Tuning an antibody against a Pleurotus inhibitor I9 domain

The target, an inhibitor I9 domain-containing protein from Pleurotus: MHVGHFIILFKPHVSLPEVKEYAKQILHQGGEITHEFDFIKGFAAALTDQSLQTLQSLRDNDIVDSIEPDQRVTTQG

The starting antibody Fv: VH: EVQLVESGGGLVQPGGSLRLSCAASGFTFSNSYIHWVRQAPGKGLEWVARIAIQSGLTRYADSVKGRFTISADTSKNTAYLQMNSLRAEDTAVYYCSRSQYIKPNGLDVWGQGTLVTVSS VL: DIQMTQSPSSLSASVGDRVTITCRASQDIIEFLAWYQQKPGKAPKLLIYSADNLQSGVPSRFSGSRSGTDFTLTISSLQPEDFATYYCQQYYLAKLTFGQGTKVEIK

Modelled complex:
């Protein structure tokens, strides 16, 4: 079940290959990557309960810096 | 056994409206994305829209955003594409297709398509 | 948005030939690429998902590979039923995009 749209930023020490592996995990858990940022480590995503829990655990473990609602999302997605 | 069947195509004038249906059978509808993909005569495939059946989350190609609406009725195992403000460039065969939302593997089931012709 | 650039746009080949079709993504999509076959008047059919995984029921003469953002579909020994148009498609980002297609014709 998708729970909403979020902007996810990663800590600077996390490598770009690691960010991609986390993106892959999100996709396997039913999340969607809507946009990858050019100059900051992160992406915009639609998350499921499972993929949100994964990212919250990564935040608790100093991997993810922030998980914030994406206020730019329209009713058409 | 697993099937998607499109219906509702036809001839419509520019500016008109048409609703397509995609009836699903042989799989758990609620665990899927349903997509619409179109193909103009002699052209390639263009993804149009999708809906996550369980959550109702939708996504649209820029070419149709604001004019087309994808929806679903889980009690009928059917997805719909409401097409408004139709233009000649919307003329195409419209396919519905399925993907898994967990561990996605592309568009693994396709209907046979329904033709939409937008002409004066 | 991710652009998928397929080449060639068409090719002619004989039964038994080894055929390769390439597809390049405009950004890193990891392995989230699928290949489809479409015959005239028919719906597309999934051949390969996750860059190199063969869909159930697809003959083993079809294979896929990835090098960075470059993807290849290979038909090891072309059969009469393989004359078709082939499309690649990324599903890494939520907005799905297809390549423009490669038509494989009989020589």
């Amino acid at each position: 079940m998708h729970v909403g749209h979020f902007i996810i930023l990663f800590k600077p020490h996390v490598s770009l290959p690691e960010v991609k592996e986390y993106a892959k995990q999100i996709l396997h858990q039913g999340g969607e990557i809507t946009h990858e940022f050019d100059f900051i480590k992160g992406f915009a995503a639609a998350l499921t309960d499972q993929s949100l829990q994964t990212l919250q655990s990564l935040r608790d473990n100093d991997i993810v810096d922030s998980i914030e609602p994406d206020q730019r999302v329209t009713t058409q997605g | 056994e697993v099937q998607l069947v499109e219906s509702g195509g036809g001839l419509v004038q520019p500016g008109g409206s048409l609703r397509l249906s995609c009836a699903a059978s042989g799989f758990t509808f609620s665990n899927s994305y349903i997509h619409w993909v179109r193909q103009a005569p002699g052209k390639g495939l263009e993804w149009v829209a999708r809906i996550a059946i369980q959550s109702g989350l939708t996504r649209y190609a820029d070419s149709v955003k604001g004019r087309f609406t994808i929806s679903a009725d889980t009690s009928k195992n059917t997805a719909y594409l409401q097409m408004n403000s139709l233009r000649a460039e919307d003329t195409a065969v419209y396919y519905c297709s399925r993907s898994q939302y967990i561990k996605p593997n592309g568009l693994d089931v396709w209907g046979q398509g329904t033709l939409v012709t937008v002409s004066s | 948005d991710i652009q998928m650039t397929q080449s060639p746009s068409s090719l002619s080949a004989s039964v038994g030939d080894r055929v390769t079709i390439t597809c390049r993504a405009s950004q890193d999509i990891i392995e989230f690429l699928a290949w489809y076959q479409q015959k005239p008047g028919k719906a597309p059919k999934l051949l390969i998902y996750s860059a190199d995984n063969l869909q159930s029921g697809v003959p083993s003469r079809f294979s896929g590979s990835r090098s960075g953002t470059d993807f290849t579909l290979t038909i090891s020994s072309l059969q009469p039923e393989d004359f078709a148009t082939y499309y690649c498609q990324q599903y890494y980002l939520a907005k799905l995009t297809f390549g423009q297609g490669t038509k494989v014709e009989i020589k």

The site spans a helix (target Lys20 to Gln29), the following loop and strand (Gly30 to Glu36), and the N-terminus. Binder residues carry H: for the heavy chain or L: for the light, numbered sequentially along each; unprefixed residues are the target's. All structures here are modeled, so every binding effect is a prediction, not a measurement.

Each round starts from the running best and is compared with it. Substitutions are dropped unless noted.

Q: Round 1 tries H:Tyr101Ser, replacing a CDR-H3 tyrosine that hydrogen-bonds to the Met1 backbone. What happens?

A: It is predicted to be harmless. Serine only grazes Leu27 and Gly30, and H:Ile102 leaves Gln29, so the lost contacts seem to count for little.

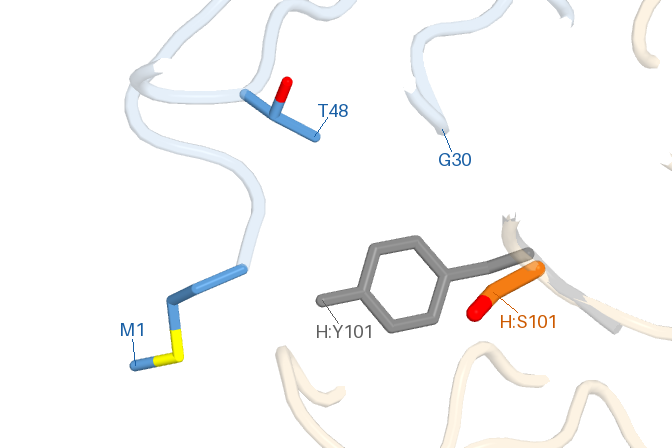
H:Tyr101Ser near target Met1, Gly30 and Thr48, with the old side chain gray, the new one orange and target residues blue. These views use one predicted model apiece and draw its polar contacts as dashes; the text follows the consensus of the predictions, so the two can differ.

Q: Round 2 pairs H:Ile102Gly with L:Ile30Leu. The heavy-chain isoleucine rests on Gln29, and the CDR-L1 one on Lys20 and Lys24. How does the pair fare?

A: It ranks lower. Glycine hardly meets the target, leucine keeps only Lys20, and H:Lys103 loses its backbone hydrogen bond with His28. New bonds from H:Tyr33 to Gly30 and H:Arg59 to His5 apparently cannot compensate. Either substitution could be responsible.

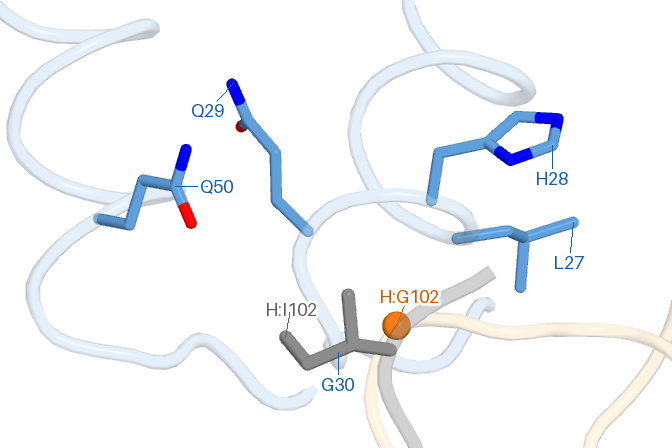
H:Ile102Gly with target Leu27, His28, Gln29 and Gly30.

Q: What about H:Ser55Tyr with L:Leu93Ala in round 3? The CDR-H2 serine packs against and hydrogen-bonds to His2, while the CDR-L3 leucine sits on Ile33.

A: The pair is predicted to be very damaging, and the model finds no reliable docking position. Crowding near His2 and lost hydrophobic cover on Ile33 are both plausible causes.

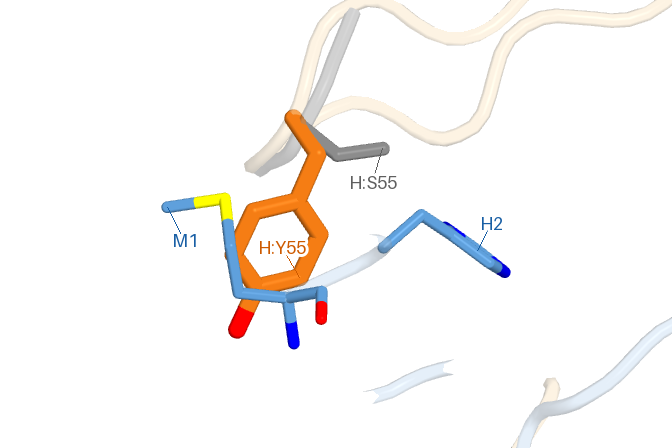
H:Ser55Tyr laid onto the earlier design's pose, beside target Met1 and His2.

Q: In CDR-H3, H:Pro104 leans on His28. What does H:Pro104Ser do in round 4?

A: It is predicted to destabilize the complex. Serine makes no lasting contact, and the H:Lys103 backbone bond goes, along with packing on Gln29 and Glu32. Proline's rigid ring probably holds the loop in shape.

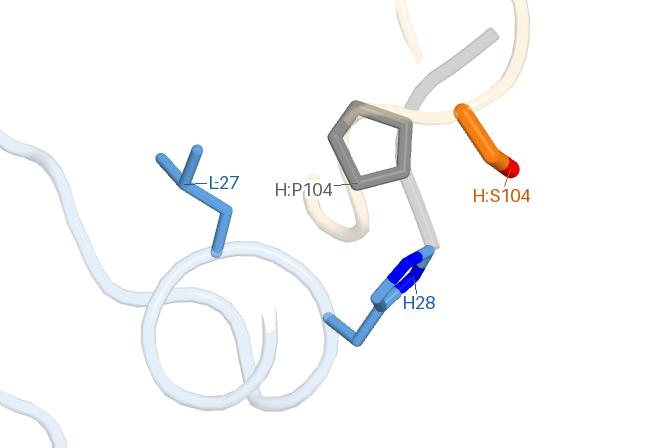
H:Pro104Ser with target Leu27 and His28.

Q: L:Phe32 lies across Lys24, Leu27 and His28 on the helix. How does round 5's L:Phe32Tyr compare?

A: It ranks far lower. Tyrosine still packs on Lys24 and Leu27 and now hydrogen-bonds to His28, but CDR-H3 loses its Gln29 contact and its backbone bond with His28. The added hydroxyl may disturb the spot where the two chains meet the helix.

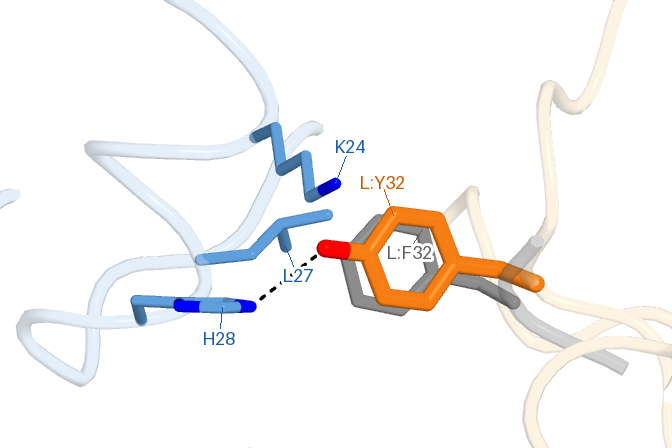
L:Phe32Tyr with target Lys24, Leu27 and His28.

Q: Round 6 combines H:Tyr33Asn and H:Tyr101Ala. The CDR-H1 tyrosine packs on His2 and Glu32 and hydrogen-bonds to the latter; the other bonds to Met1. What follows?

A: The pair is predicted to be tolerated. Asparagine has no consistent partner, alanine just brushes Leu27 and Gly30, and the Gln29 contact disappears. The contacts do not explain why so much can go.

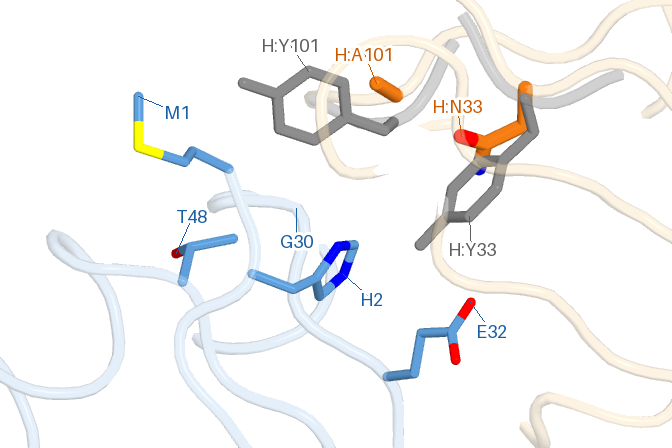
H:Tyr33Asn and H:Tyr101Ala with target Met1, His2, Gly30 and Glu32.

Q: Round 7 makes L:Glu31Val and L:Ala94Lys. The glutamate forms a salt bridge with Lys24; the alanine touches Thr34 and shares a backbone hydrogen bond with Ile33. What is the effect?

A: Together they are predicted to be very harmful, leaving no trustworthy pose. Valine cannot pair with a charge, and lysine may crowd the strand, but their effects cannot be separated.

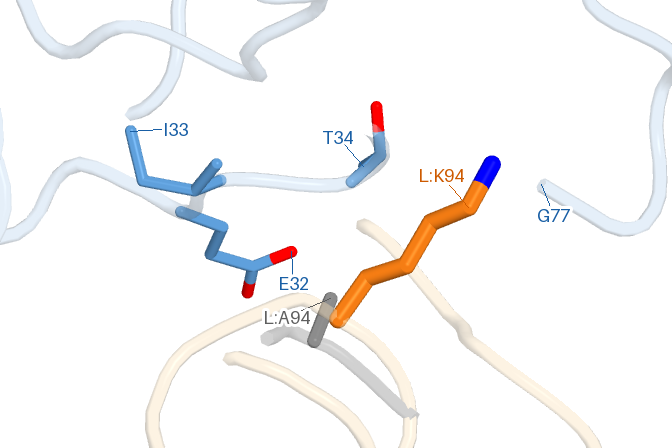
L:Ala94Lys overlaid on the earlier design's pose, with target Glu32, Ile33 and Thr34.

Q: In CDR-H2, H:Leu57 packs against His2 and His5. Where does H:Leu57Ile land in round 8?

A: It ranks lower, although isoleucine touches the same histidines. H:Arg59 gains a hydrogen bond to His5 while H:Tyr33 loses its bond to Glu32. Branching nearer the backbone may subtly alter the fit.

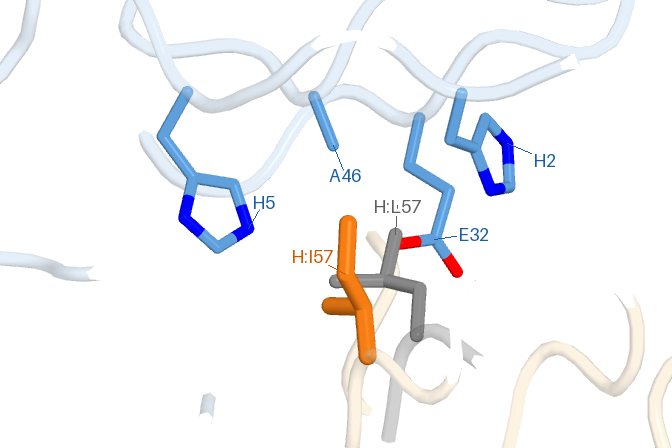
H:Leu57Ile with target His2, His5, Glu32 and Ala46.

Q: Round 9 tries L:Phe32Ile, at the ring covering Lys24, Leu27 and His28. What changes?

A: This is predicted to be harmful. Isoleucine reaches only Lys24. Taken with round 5, that suggests the helix suits a broad, flat ring without a polar tip.

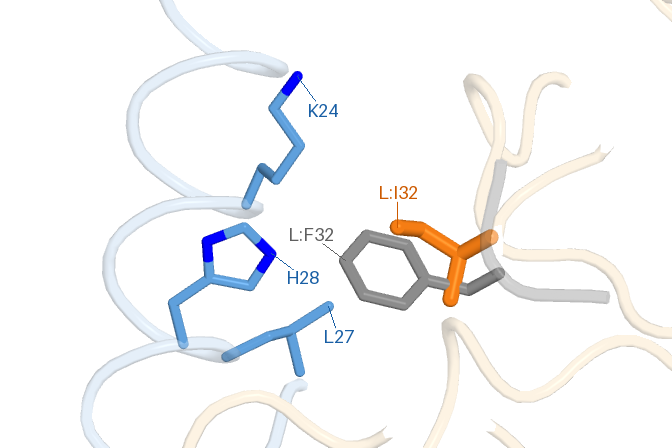
L:Phe32Ile with target Lys24, Leu27 and His28.

Q: Round 10 makes H:Ser55Val, replacing the serine that hydrogen-bonds to His2. How does it do?

A: It ranks far lower, with no dependable pose. Valine is bulkier and lacks a hydroxyl, and either difference could matter. Changing this serine could therefore have been enough to sink round 3.

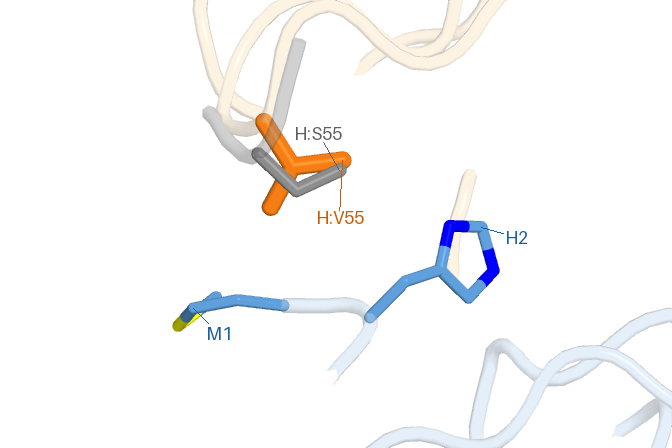
H:Ser55Val with target Met1 and His2.

Q: Round 11 joins H:Arg59Ser and H:Lys103Arg. The CDR-H2 arginine skims His5, Glu32 and Thr34, and the lysine packs on His28 and bonds to its backbone. What results?

A: The pair is predicted to be helpful, and both carry forward in the new running best. H:Arg103 keeps the lysine's contacts, H:Ser59 lightly touches Glu32, and H:Leu57 now packs on Glu32. The smaller serine may give that leucine room, though neither substitution is tested alone.

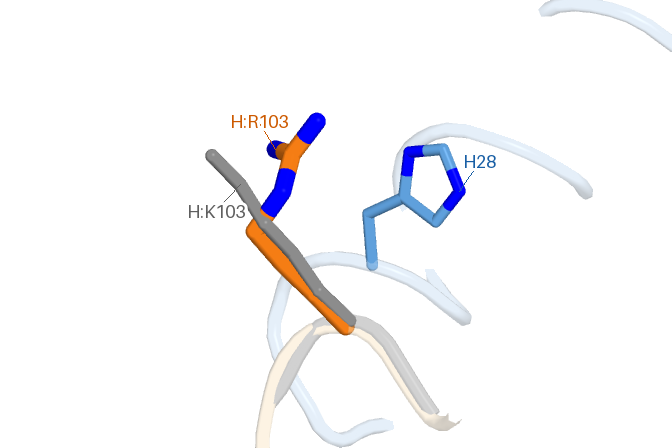
H:Lys103Arg with target His28.

Q: H:Tyr33 now packs on and hydrogen-bonds to Glu32. What does round 12's H:Tyr33Ser bring?

A: It is predicted to destabilize the complex severely. Serine finds no steady partner, and H:Ser55, H:Leu57 and H:Arg103 each lose an interaction, though H:Gln54 picks up Met1. Asparagine was tolerated here in round 6, so the cost may depend on the replacement or its neighbors, which now differ.

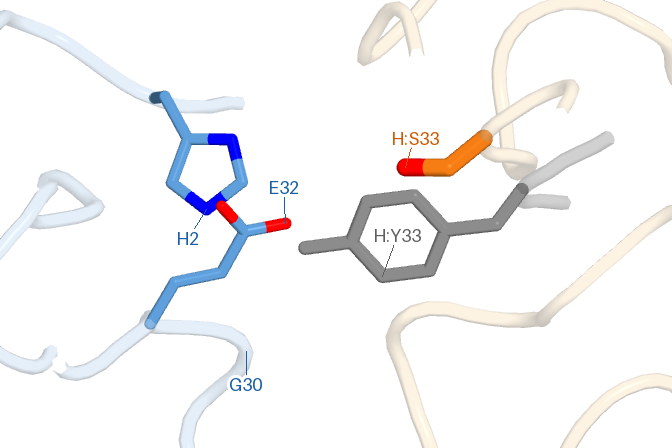
H:Tyr33Ser with target His2, Gly30 and Glu32.

Q: Round 13 couples H:Ser55Thr and H:Leu57Pro. The serine bonds to His2, and the leucine packs on His2, Glu32 and Ala46. How do they rank?

A: Far lower, and the pose shifts. Threonine touches Met1 instead, proline keeps only His2, and the light chain loses contacts with Lys20 and Lys24. Either substitution might reshape CDR-H2 enough to move the whole binder.

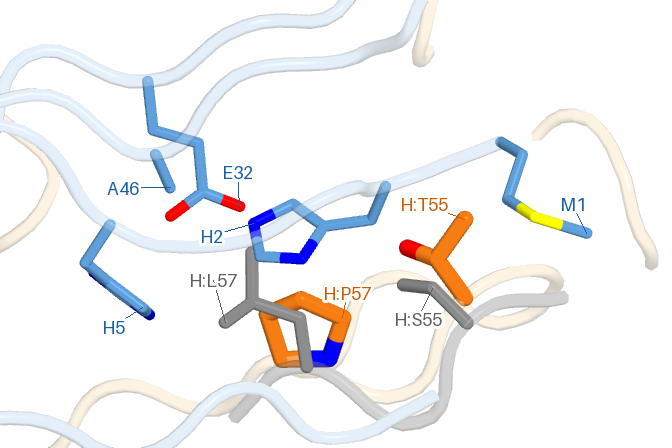
H:Ser55Thr and H:Leu57Pro with target Met1, His2, His5, Glu32 and Ala46.

Q: Round 14 tries H:Tyr33Ser with H:Leu57Asn. Both outgoing residues touch Glu32, and the leucine also meets His2 and Ala46. What is the verdict?

A: The combination is predicted to be damaging, though less so than H:Tyr33Ser alone. Serine again lacks a stable contact, and L:Tyr92 loses its bond to Lys20. Asparagine packs on His2 and hydrogen-bonds to His5 and Glu32, perhaps partly replacing the tyrosine.

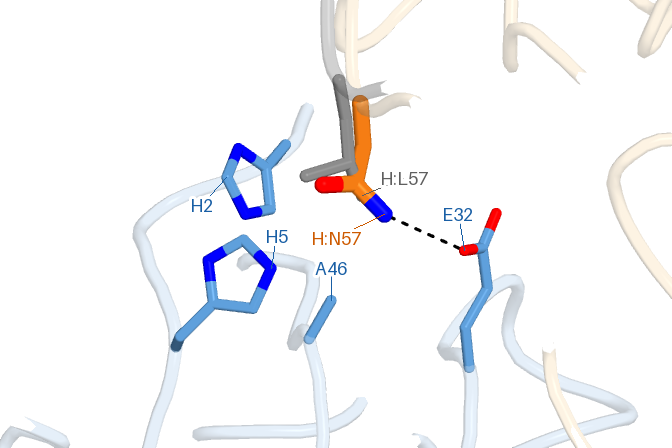
H:Leu57Asn with target His2, His5, Glu32 and Ala46.

Q: Round 15 puts H:Leu57Tyr where leucine meets His2, Glu32 and Ala46. How does that go?

A: It ranks lower. Tyrosine packs on His2, Gly4, His5 and Ala46 and bonds to the Gly4 backbone, while H:Tyr101 gains a bond to His2. Packing on Glu32 is lost, which may outweigh these additions.

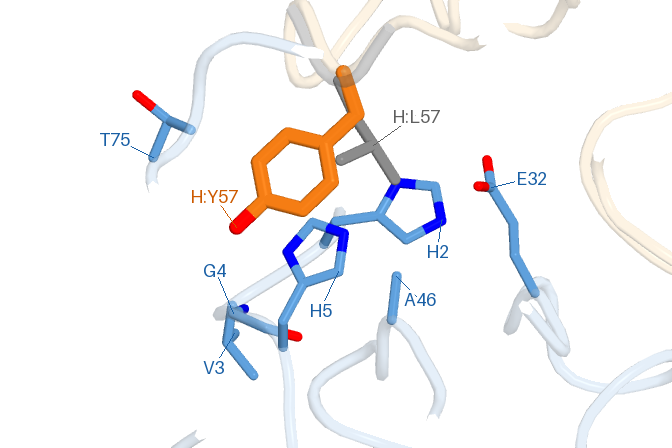
H:Leu57Tyr with target His2, Gly4, His5, Glu32 and Ala46.

Q: Round 16 makes H:Tyr101Asn and H:Arg103Ala. The tyrosine now rests on His2, and the arginine holds His28 by packing and a backbone bond. What happens?

A: The pair is predicted to be harmless. Asparagine scarcely reaches Leu27 and Gly30, alanine keeps the backbone bond, and L:Tyr92 gains packing on Ile33. The backbone at H:103 seems to matter more than its side chain.

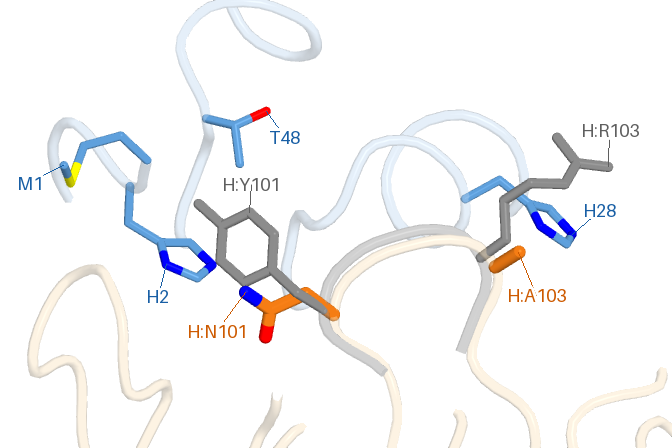
H:Tyr101Asn and H:Arg103Ala with target Met1, His2 and His28.

Q: Round 17 tries H:Tyr33Arg, replacing the ring that packs on and hydrogen-bonds to Glu32. What is the result?

A: It is predicted to be advantageous and joins the running best. Arginine packs on Glu32, forms a salt bridge with it and bonds to the Gly30 backbone. H:Ser59 now bonds to Glu32 too, while H:Ser55 and H:Leu57 trade His2 for Val3. A long, positive side chain likely suits both the carboxylate and the nearby carbonyl.

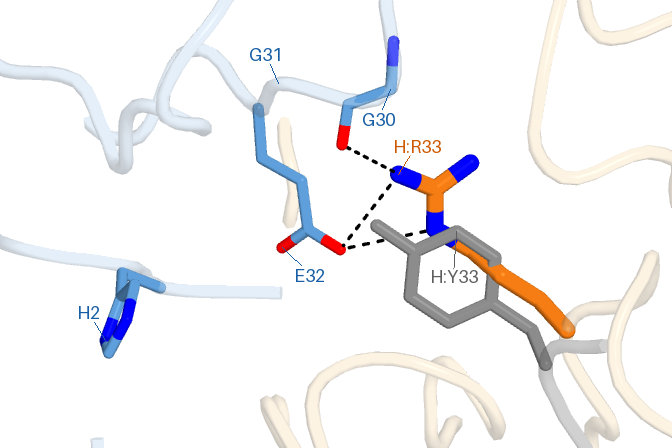
H:Tyr33Arg with target His2, Gly30, Gly31 and Glu32.

The best design overall carries H:Tyr33Arg, H:Arg59Ser and H:Lys103Arg. It ranks far higher than the start, and its interface is confidently predicted.

Its sequence: VH: EVQLVESGGGLVQPGGSLRLSCAASGFTFSNSRIHWVRQAPGKGLEWVARIAIQSGLTSYADSVKGRFTISADTSKNTAYLQMNSLRAEDTAVYYCSRSQYIRPNGLDVWGQGTLVTVSS VL: DIQMTQSPSSLSASVGDRVTITCRASQDIIEFLAWYQQKPGKAPKLLIYSADNLQSGVPSRFSGSRSGTDFTLTISSLQPEDFATYYCQQYYLAKLTFGQGTKVEIK

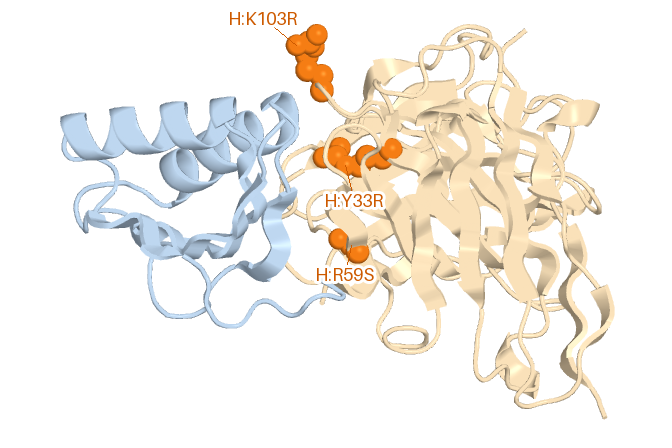
The final complex, with the target pale blue, the binder pale orange and side chains changed from the start as orange spheres.

So what does this target want? The predictions favor positive charge around Glu32, supplied by H:Arg33 and H:Arg50, with H:Leu57 packing alongside and H:Ser59 adding a hydrogen bond. On the helix they favor a plain aromatic ring at L:Phe32, and H:Pro104 supporting the backbone bond from H:103 to His28. The side chains at H:101 and H:103 look flexible in what they accept.

The light chain also offers L:Glu31 to Lys24, L:Tyr92 to Leu27 and Glu36, and L:Leu93 and L:Ala94 to the strand at Ile33, though none of these is tested alone. The predictions argue against enlarging H:Ser55, shrinking H:33 to serine, or replacing H:Leu57, L:Phe32 or H:Pro104, even when the newcomer is a close chemical relative or adds a hydrogen bond.